# Designing a minibinder for an archaeal STAS domain-containing protein

The target is a STAS domain-containing protein from Archaea.

Target sequence: MEIKTIGDVKVAVIVPRFDSRTAEEVETAFTALIEKGTKRLLCDFSMTKYISSAGLRVLLSTAKKLQKSGGPLVLCSLSPNVREVFEIAGLTPLFTIYDSVGRALKDLEWKDNKTECRAKCIISSW

Starting binder sequence: DSDDDEEEFFRLARAMRRAIARLISRLRRAGNREEADDVMDEIDETVPENMEELMEVLERIRARR

A model of the two together, with the target as the first chain:
């Protein structure tokens, strides 16, 4: 899984299939980033064609861990199929979701001159 | 594509949306971090399992196209 650094933000390019076969690899990478002090994690779903319950569990667990460290978990570039899963199940309010990496980074980088991030979800607000 | 699978999908989707909406409402009303953490634990335990069931039915529907 590719991870880029842009300013204070870690951008994780999520795998094409985020399911039970890949979920542990992704979770391990996210845990390592958080343990090294990462506070702003952006999940780029531009390559992701499928997400399963295992992938959702990793996202929820990661958002909870980041909340304890004081930073948000932000998602972007959801494909129509992945976005439909979130919308049908009513999961969208649990996450902060942007149309693109650029839109998400704009909101996250806007706070580079300040101490707080503008991007929030219900989970990260606690 | 069978009517039974489509009916099951809509039933599961409605039930999940209602359950998640109740959990989100409880999270918003949480008066302290401990209460919010308890709701988050319930979300983490409940949402992935309900999604797995819903996704299994959806995959059966898509496979019959």
């Amino acid at each position: 899984m590719e991870i880029k650094t842009i300013g204070d933000v870690k951008v994780a390019v999520i795998v094409p299939r985020f399911d039970s076969r890949t979920a542990e690899e992704v979770e391990t990478a996210f845990t390592a980033l958080i343990e090294k002090g990462t506070k702003r994690l952006l999940c780029d779903f531009s390559m992701t064609k499928y997400i399963s319950s295992a992938g959702l569990r990793v996202l929820l667990s990661t958002a909870k861990k980041l909340q304890k460290s004081g930073g948000p978990l932000v998602l972007c570039s959801l494909s129509p199929n992945v976005r439909e899963v979130f919308e049908i199940a009513g999961l969208t309010p649990l996450f902060t979701i942007y149309d693109s990496v650029g839109r998400a980074l704009k909101d996250l980088e806007w706070k580079d001159n300040k101490t707080e991030c503008r991007a929030k979800c219900i989970i990260s607000s606690w | 594509d069978s009517d039974d699978d489509e009916e099951e999908f809509f039933r599961l989707a409605r039930a999940m949306r209602r359950a998640i909406a109740r959990l989100i409402s409880r999270l918003r009303r949480a008066g302290n971090r401990e209460e919010a953490d308890d709701v988050m634990d319930e979300i983490d335990e409940t949402v992935p399992e309900n999604m797995e069931e819903l996704m299994e039915v959806l995959e059966r529907i898509r496979a019959r196209r």

The structures and binding effects described here may be plausible, but all are computed rather than measured.

## 1. What does I20K/L54A do to the starting binder?

This variant is predicted to weaken binding. In the starting design, our first baseline, I20 on helix 1 rests against target L91, and L54 on helix 2 grazes target I88. The variant cannot be placed reliably on the target. Putting a charge beside leucine and shortening a nonpolar side chain could each be costly.

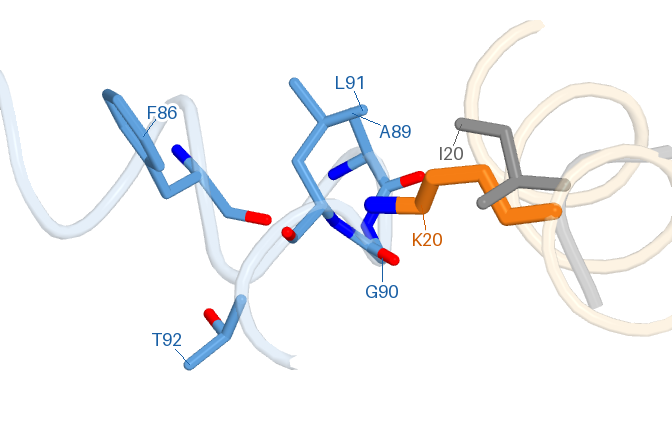
I20K overlaid on the baseline pose near target A89, G90 and L91, with the old side chain gray, the new one orange and target residues blue. Here and below, any dashes link polar atoms that lie close in one sampled model; the text counts only contacts that most of the models share.

## 2. How does A13T fare?

The model predicts a large loss. A13, on helix 1, only brushes target I88, and with threonine there the binding pose becomes uncertain. That small original contact does not explain so large an effect.

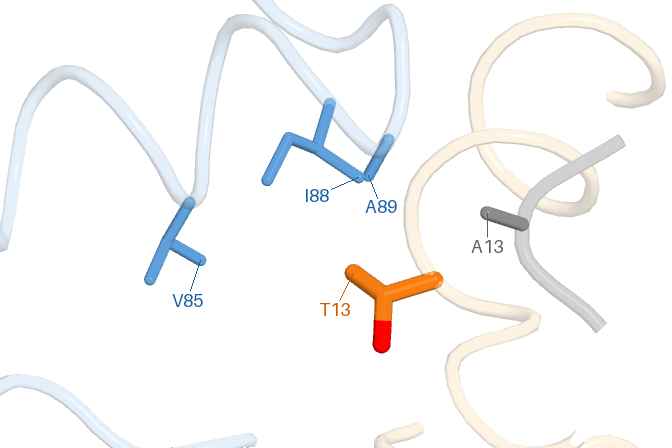
A13T overlaid on the baseline pose near target V85, I88 and A89.

## 3. What happens with I43F/P48L?

The pair is less likely to bind, by the model. Both sites lie on helix 2, where I43 meets target L60 and L94, and P48 meets target R57 and L60. No dependable pose emerges. The larger side chains may crowd this surface, though neither can be blamed individually.

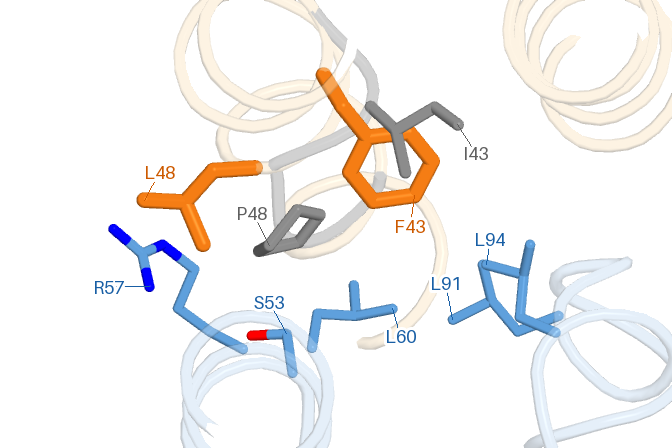
I43F and P48L with target R57, L60, L91 and L94.

## 4. What is the effect of V47P?

It is predicted to be severely damaging. V47 lies against target L60 and L91, while the variant has no well-defined placement. Proline lacks the backbone NH that a helix uses for hydrogen bonding, so adding one beside the binder's P48 may distort helix 2.

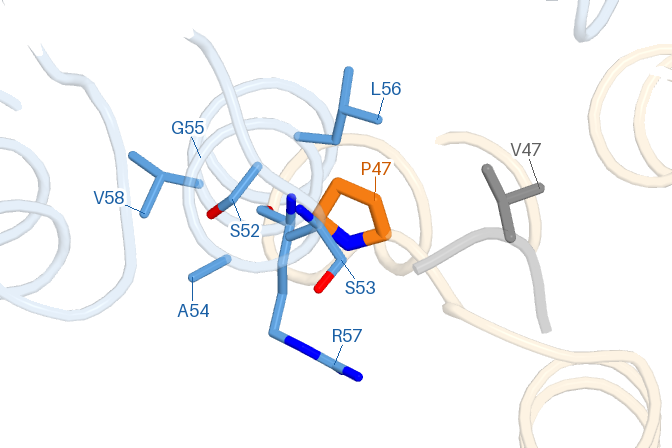
V47P overlaid on the baseline pose near target S53, L56 and R57.

## 5. Where does R28E/R62L lead?

It leads to a predicted loss. R28 on helix 1 skims target P93 and I122, while R62 on helix 2 forms a salt bridge with target E84. Leucine cannot pair with that charge, which offers a possible reason. However, the new pose is unresolved, and the charge reversal at 28 could also matter.

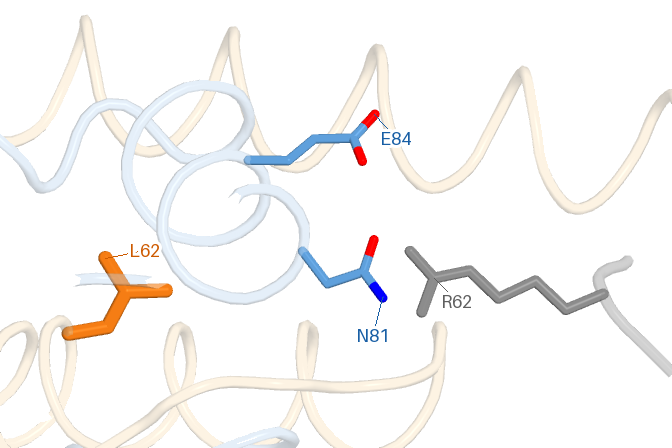
R62L overlaid on the baseline pose beside target N81 and E84.

## 6. How about R17V/I43W?

Together they are predicted to weaken binding, and the model settles on no clear pose. R17 on helix 1 leans on target I88 and hydrogen-bonds to its backbone, a bond valine's side chain cannot make. Tryptophan may also be too bulky for I43's place against target L60 and L94.

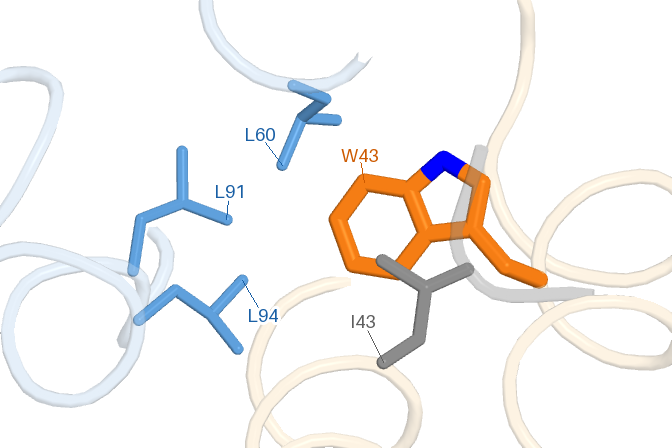
I43W overlaid on the baseline pose among target L60, L91 and L94.

## 7. What does P48D change?

P48D is predicted to strengthen binding greatly, and it becomes the baseline. Proline offered only nonpolar contact with target R57 and L60. Aspartate stays against R57 and forms a salt bridge with it, as the binder's D44 now does too. This charge pairing probably drives the gain, perhaps helped by removing a proline from helix 2.

Elsewhere, I20 reaches target G90 and M40 reaches target L60. In exchange, V47 leaves L60 and R17 loses its hydrogen bond to target I88.

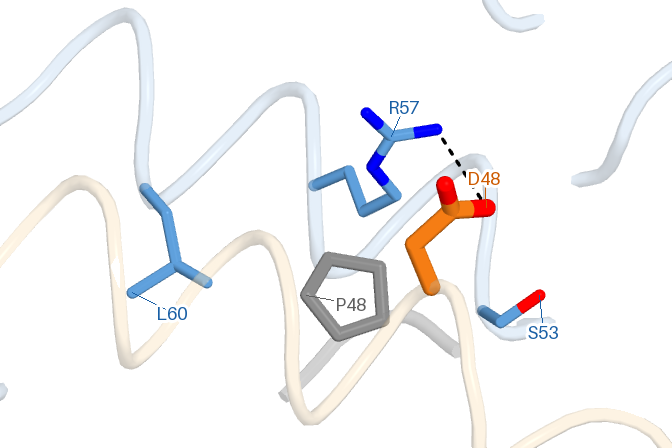
P48D with target S53, R57 and L60.

## 8. How does the binder respond to L27A/I43L?

The result is a large predicted loss. L27 on helix 1 sits against target I122, whereas alanine merely grazes target W126. Leucine at 43 keeps target L94 but gives up L60. V47 regains L60, yet I20, D37 and M40 lose contact with target G90, K64 and L60, respectively. Looser packing is a likely cause, with either mutation possibly responsible.

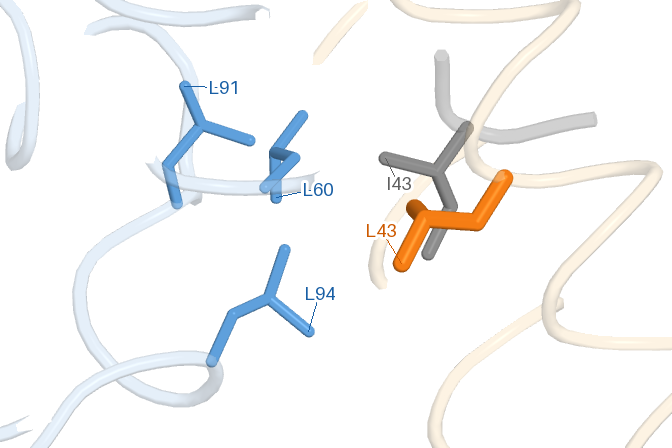
I43L among target L60, L91 and L94.

## 9. What comes of I20V/M55L?

The pair is predicted to be tolerated, with no real change, so the baseline stays. The shorter V20 keeps target G90 but not L91. On helix 2, L55 holds on to target V85 and trades Y50 for S52, while V47 recovers target L60. Both sites remain hydrophobic, and the exchanges may roughly cancel.

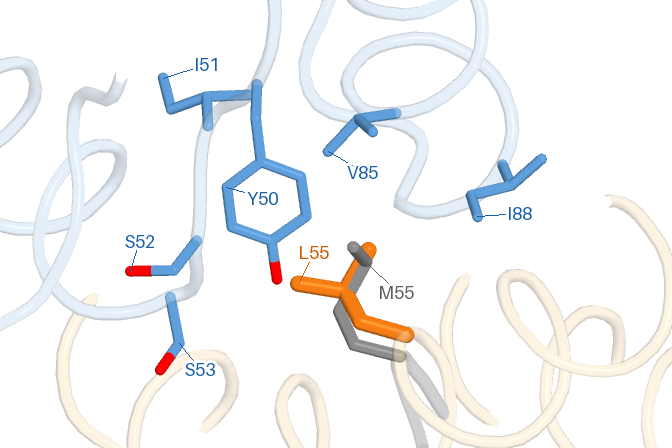
M55L with target Y50, S52 and V85.

## 10. What about I20M?

Predicted binding is essentially unchanged, and the mutation is not kept. Flexible methionine preserves the contacts with target G90 and L91 and adds A89, but the binder's M40 slips off target L60. Position 20 seems to accept several nonpolar shapes.

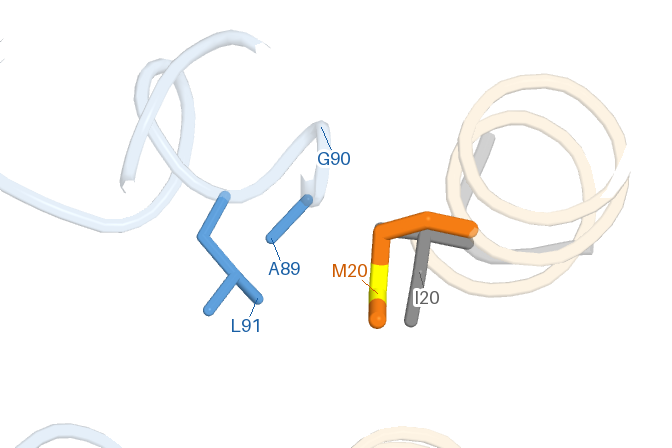
I20M beside target A89, G90 and L91.

## 11. How does R17N/I24A turn out?

This variant is far less likely to bind, by the model. R17 lies against target I88 and G90; asparagine keeps G90 and hydrogen-bonds to the backbone of target E87. Further along helix 1, I24 covers target P93 and L94, but alanine scarcely reaches L94.

D44 also loses its salt bridge to target R57, D37 leaves target K64, and M40 shifts from target L60 to K64. The new hydrogen bond apparently cannot make up for these losses.

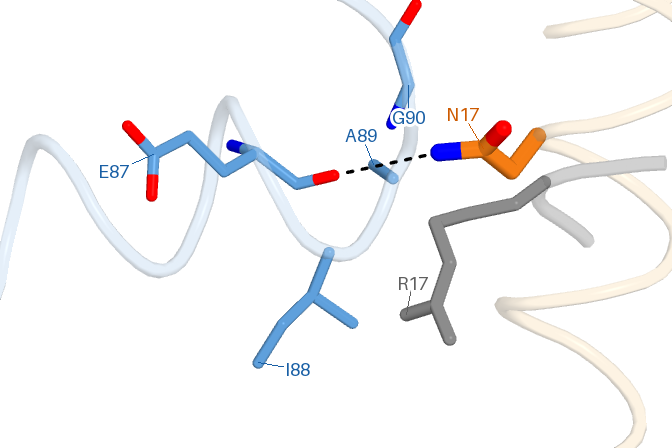
R17N with target E87, I88 and G90.

## 12. What follows from N32F/L54I?

The model predicts much weaker binding and gives no trustworthy pose. In the baseline, N32 in the binder's loop just reaches target W126, and L54 nestles against target I88. Isoleucine's branch near the backbone may fit poorly there, or phenylalanine may upset the loop.

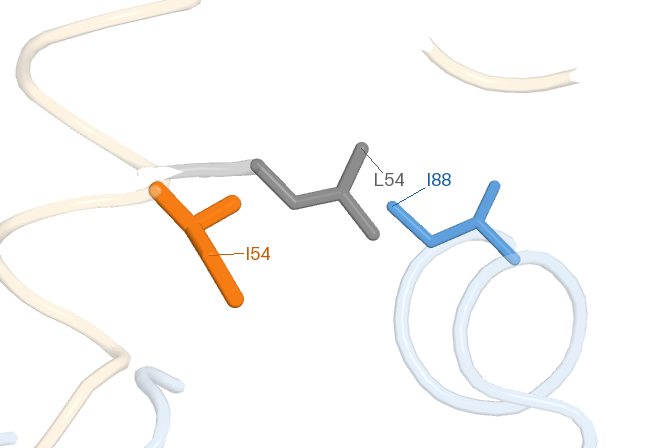
L54I overlaid on the baseline pose beside target I88.

## 13. What does M16I/L54K do?

It is predicted to be highly damaging, leaving the binder's placement uncertain. M16 on helix 1 contacts target A89, next to L54's partner I88. A stiffer, branched residue at 16 and a charge at 54 could each disturb the fit to this nonpolar patch.

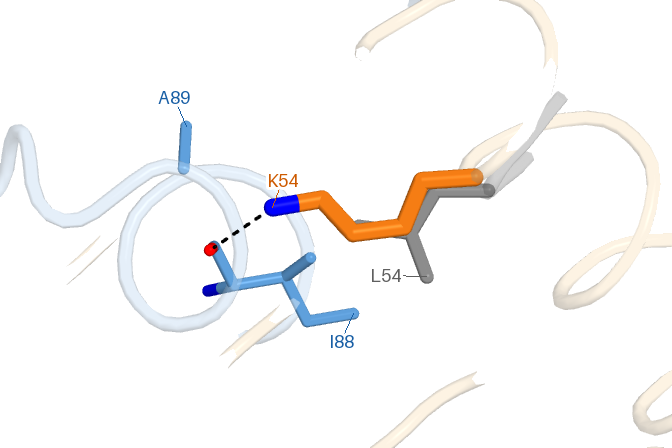
L54K with target I88 and A89.

## 14. What happens when A13T/I20M is introduced?

The combination is predicted to be advantageous and becomes the baseline, retaining P48D. T13 makes firm contact with target I88, which alanine only brushed. M20 meets target G90 and L91 as isoleucine did, while V47 loses L91.

Since I20M alone was neutral, the gain probably comes from threonine's extra bulk, either by itself or together with M20. Yet A13T was a large predicted loss in the starting design, so its effect appears to depend on the rest of the binder.

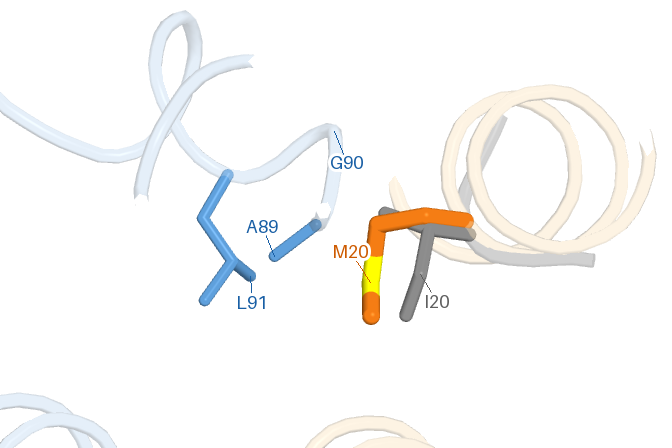
I20M with target A89, G90 and L91.

## 15. How does L58F affect the design?

L58F is predicted to weaken binding. L58 on helix 2 lightly touches target E84, V85 and I88, and phenylalanine presses more closely on E84 and I88. However, M51 loses target L56, M55 loses target Y50, and R62 loses its hydrogen bond to the backbone of target N81. The ring may improve its own contacts by displacing its neighbors.

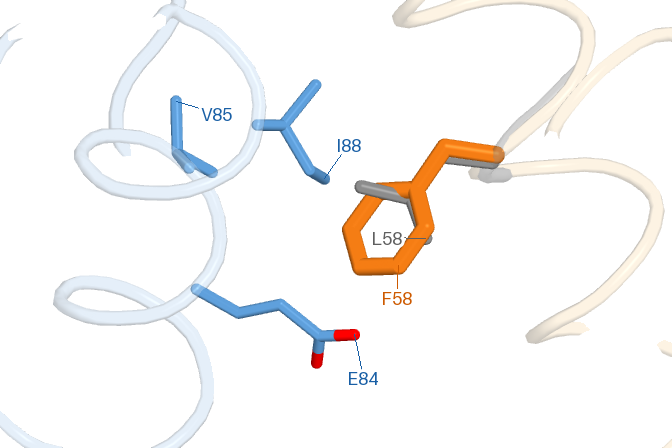
L58F against target E84, V85 and I88.

## 16. What is the result of N32K/D41S?

The model predicts a loss. Lysine in the loop gives up N32's faint contact with target W126. On helix 2, serine replaces D41's salt bridge to target K64 with a glancing contact, and M51 also leaves target L56. The missing charge pair is the likeliest cause, though it is not tested alone.

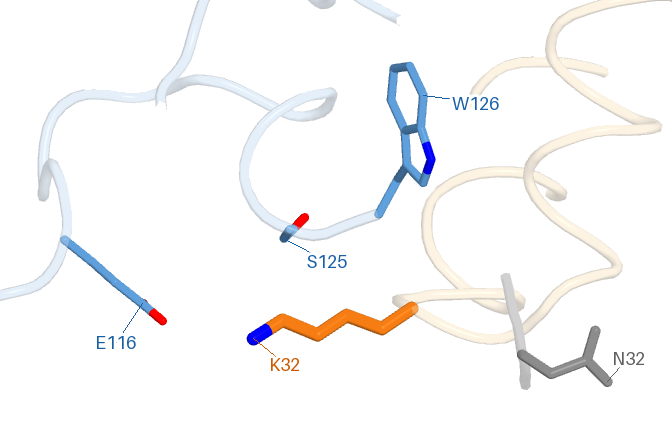
N32K near target E116, S125 and W126, with the old binder overlaid on the new pose.

## 17. Where does R29K/V47G leave the binder?

It becomes much less likely to bind, by the model, and has no reliable pose. R29 on helix 1 makes no lasting contact with the target, whereas V47 now sits against target S53, L56 and R57. Glycine removes that side chain and, like proline, tends to destabilize helices, making it the stronger suspect.

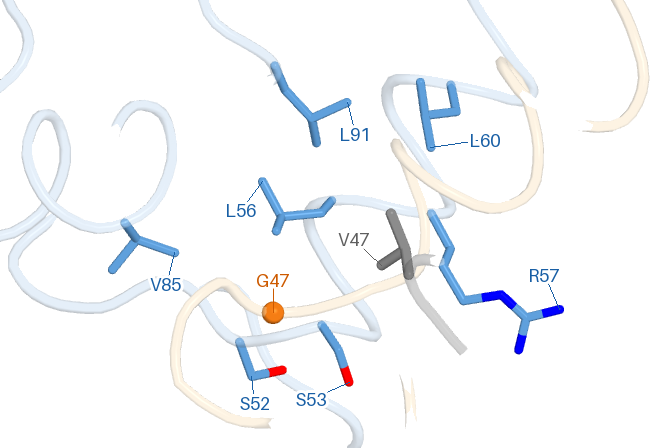
V47G overlaid on the baseline pose near target S53, L56 and R57.

## 18. What does F9Y/R28W bring?

It brings a large predicted loss and an unresolved pose. Both sites are on helix 1, where F9 rests on target I88 and R28 now has no consistent partner. A hydroxyl beside I88 or a bulky ring at 28 might interfere, but the contacts do not settle which.

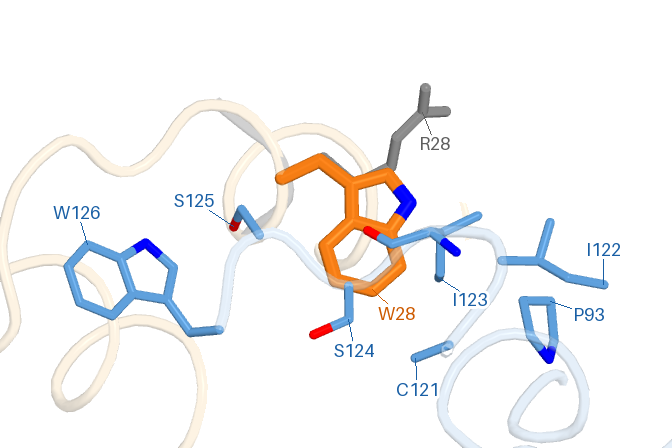
R28W overlaid on the baseline pose near target P93, I122 and W126.

## What does this target want from a binder?

The best design is variant 14, carrying A13T/I20M/P48D. It has a confidently modelled interface and is predicted to bind much more strongly than the starting design.

Final binder sequence: DSDDDEEEFFRLTRAMRRAMARLISRLRRAGNREEADDVMDEIDETVDENMEELMEVLERIRARR

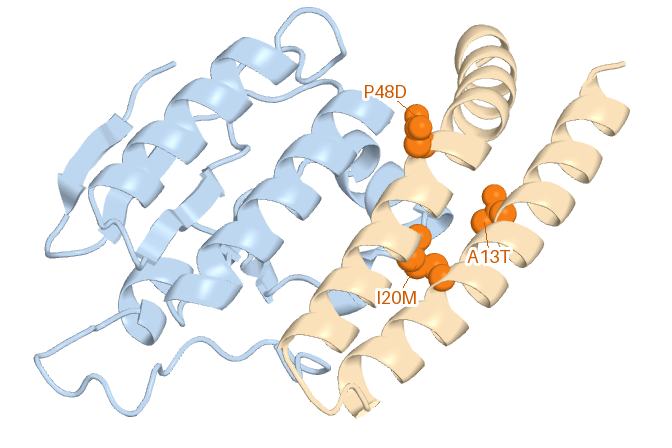
The final complex, with the target pale blue, the binder pale orange and side chains that differ from the start as orange spheres.

The predictions favor complementary charges along helix 2. The binder's D44 and D48 pair with target R57, D41 with target K64, and R62 with target E84. The evidence is clearest for aspartate at 48. Hydrogen bonds from E59 to target Y50, and from R17 and R62 to the backbones of target E87 and N81, add polar support.

They also favor close nonpolar packing. The binder's F9, T13, M51 and L54 gather around target I88, with M16 on target A89, although threonine at 13 helps only alongside D48 and M20. Positions 20 and 24 cover target G90, L91, P93 and L94. M40 and I43 meet target L60, V47 and M51 meet target L56, and M55 meets target V85. Positions 20 and 55 appear to allow some choice of hydrophobic side chain.

The predictions argue against proline or glycine at 47 and phenylalanine at 58. More tentatively, because these mutations came in pairs, they discourage replacing I43 or L54, putting lysine at 20, trimming I24 or L27 to alanine, and removing the charge at 41 or 62.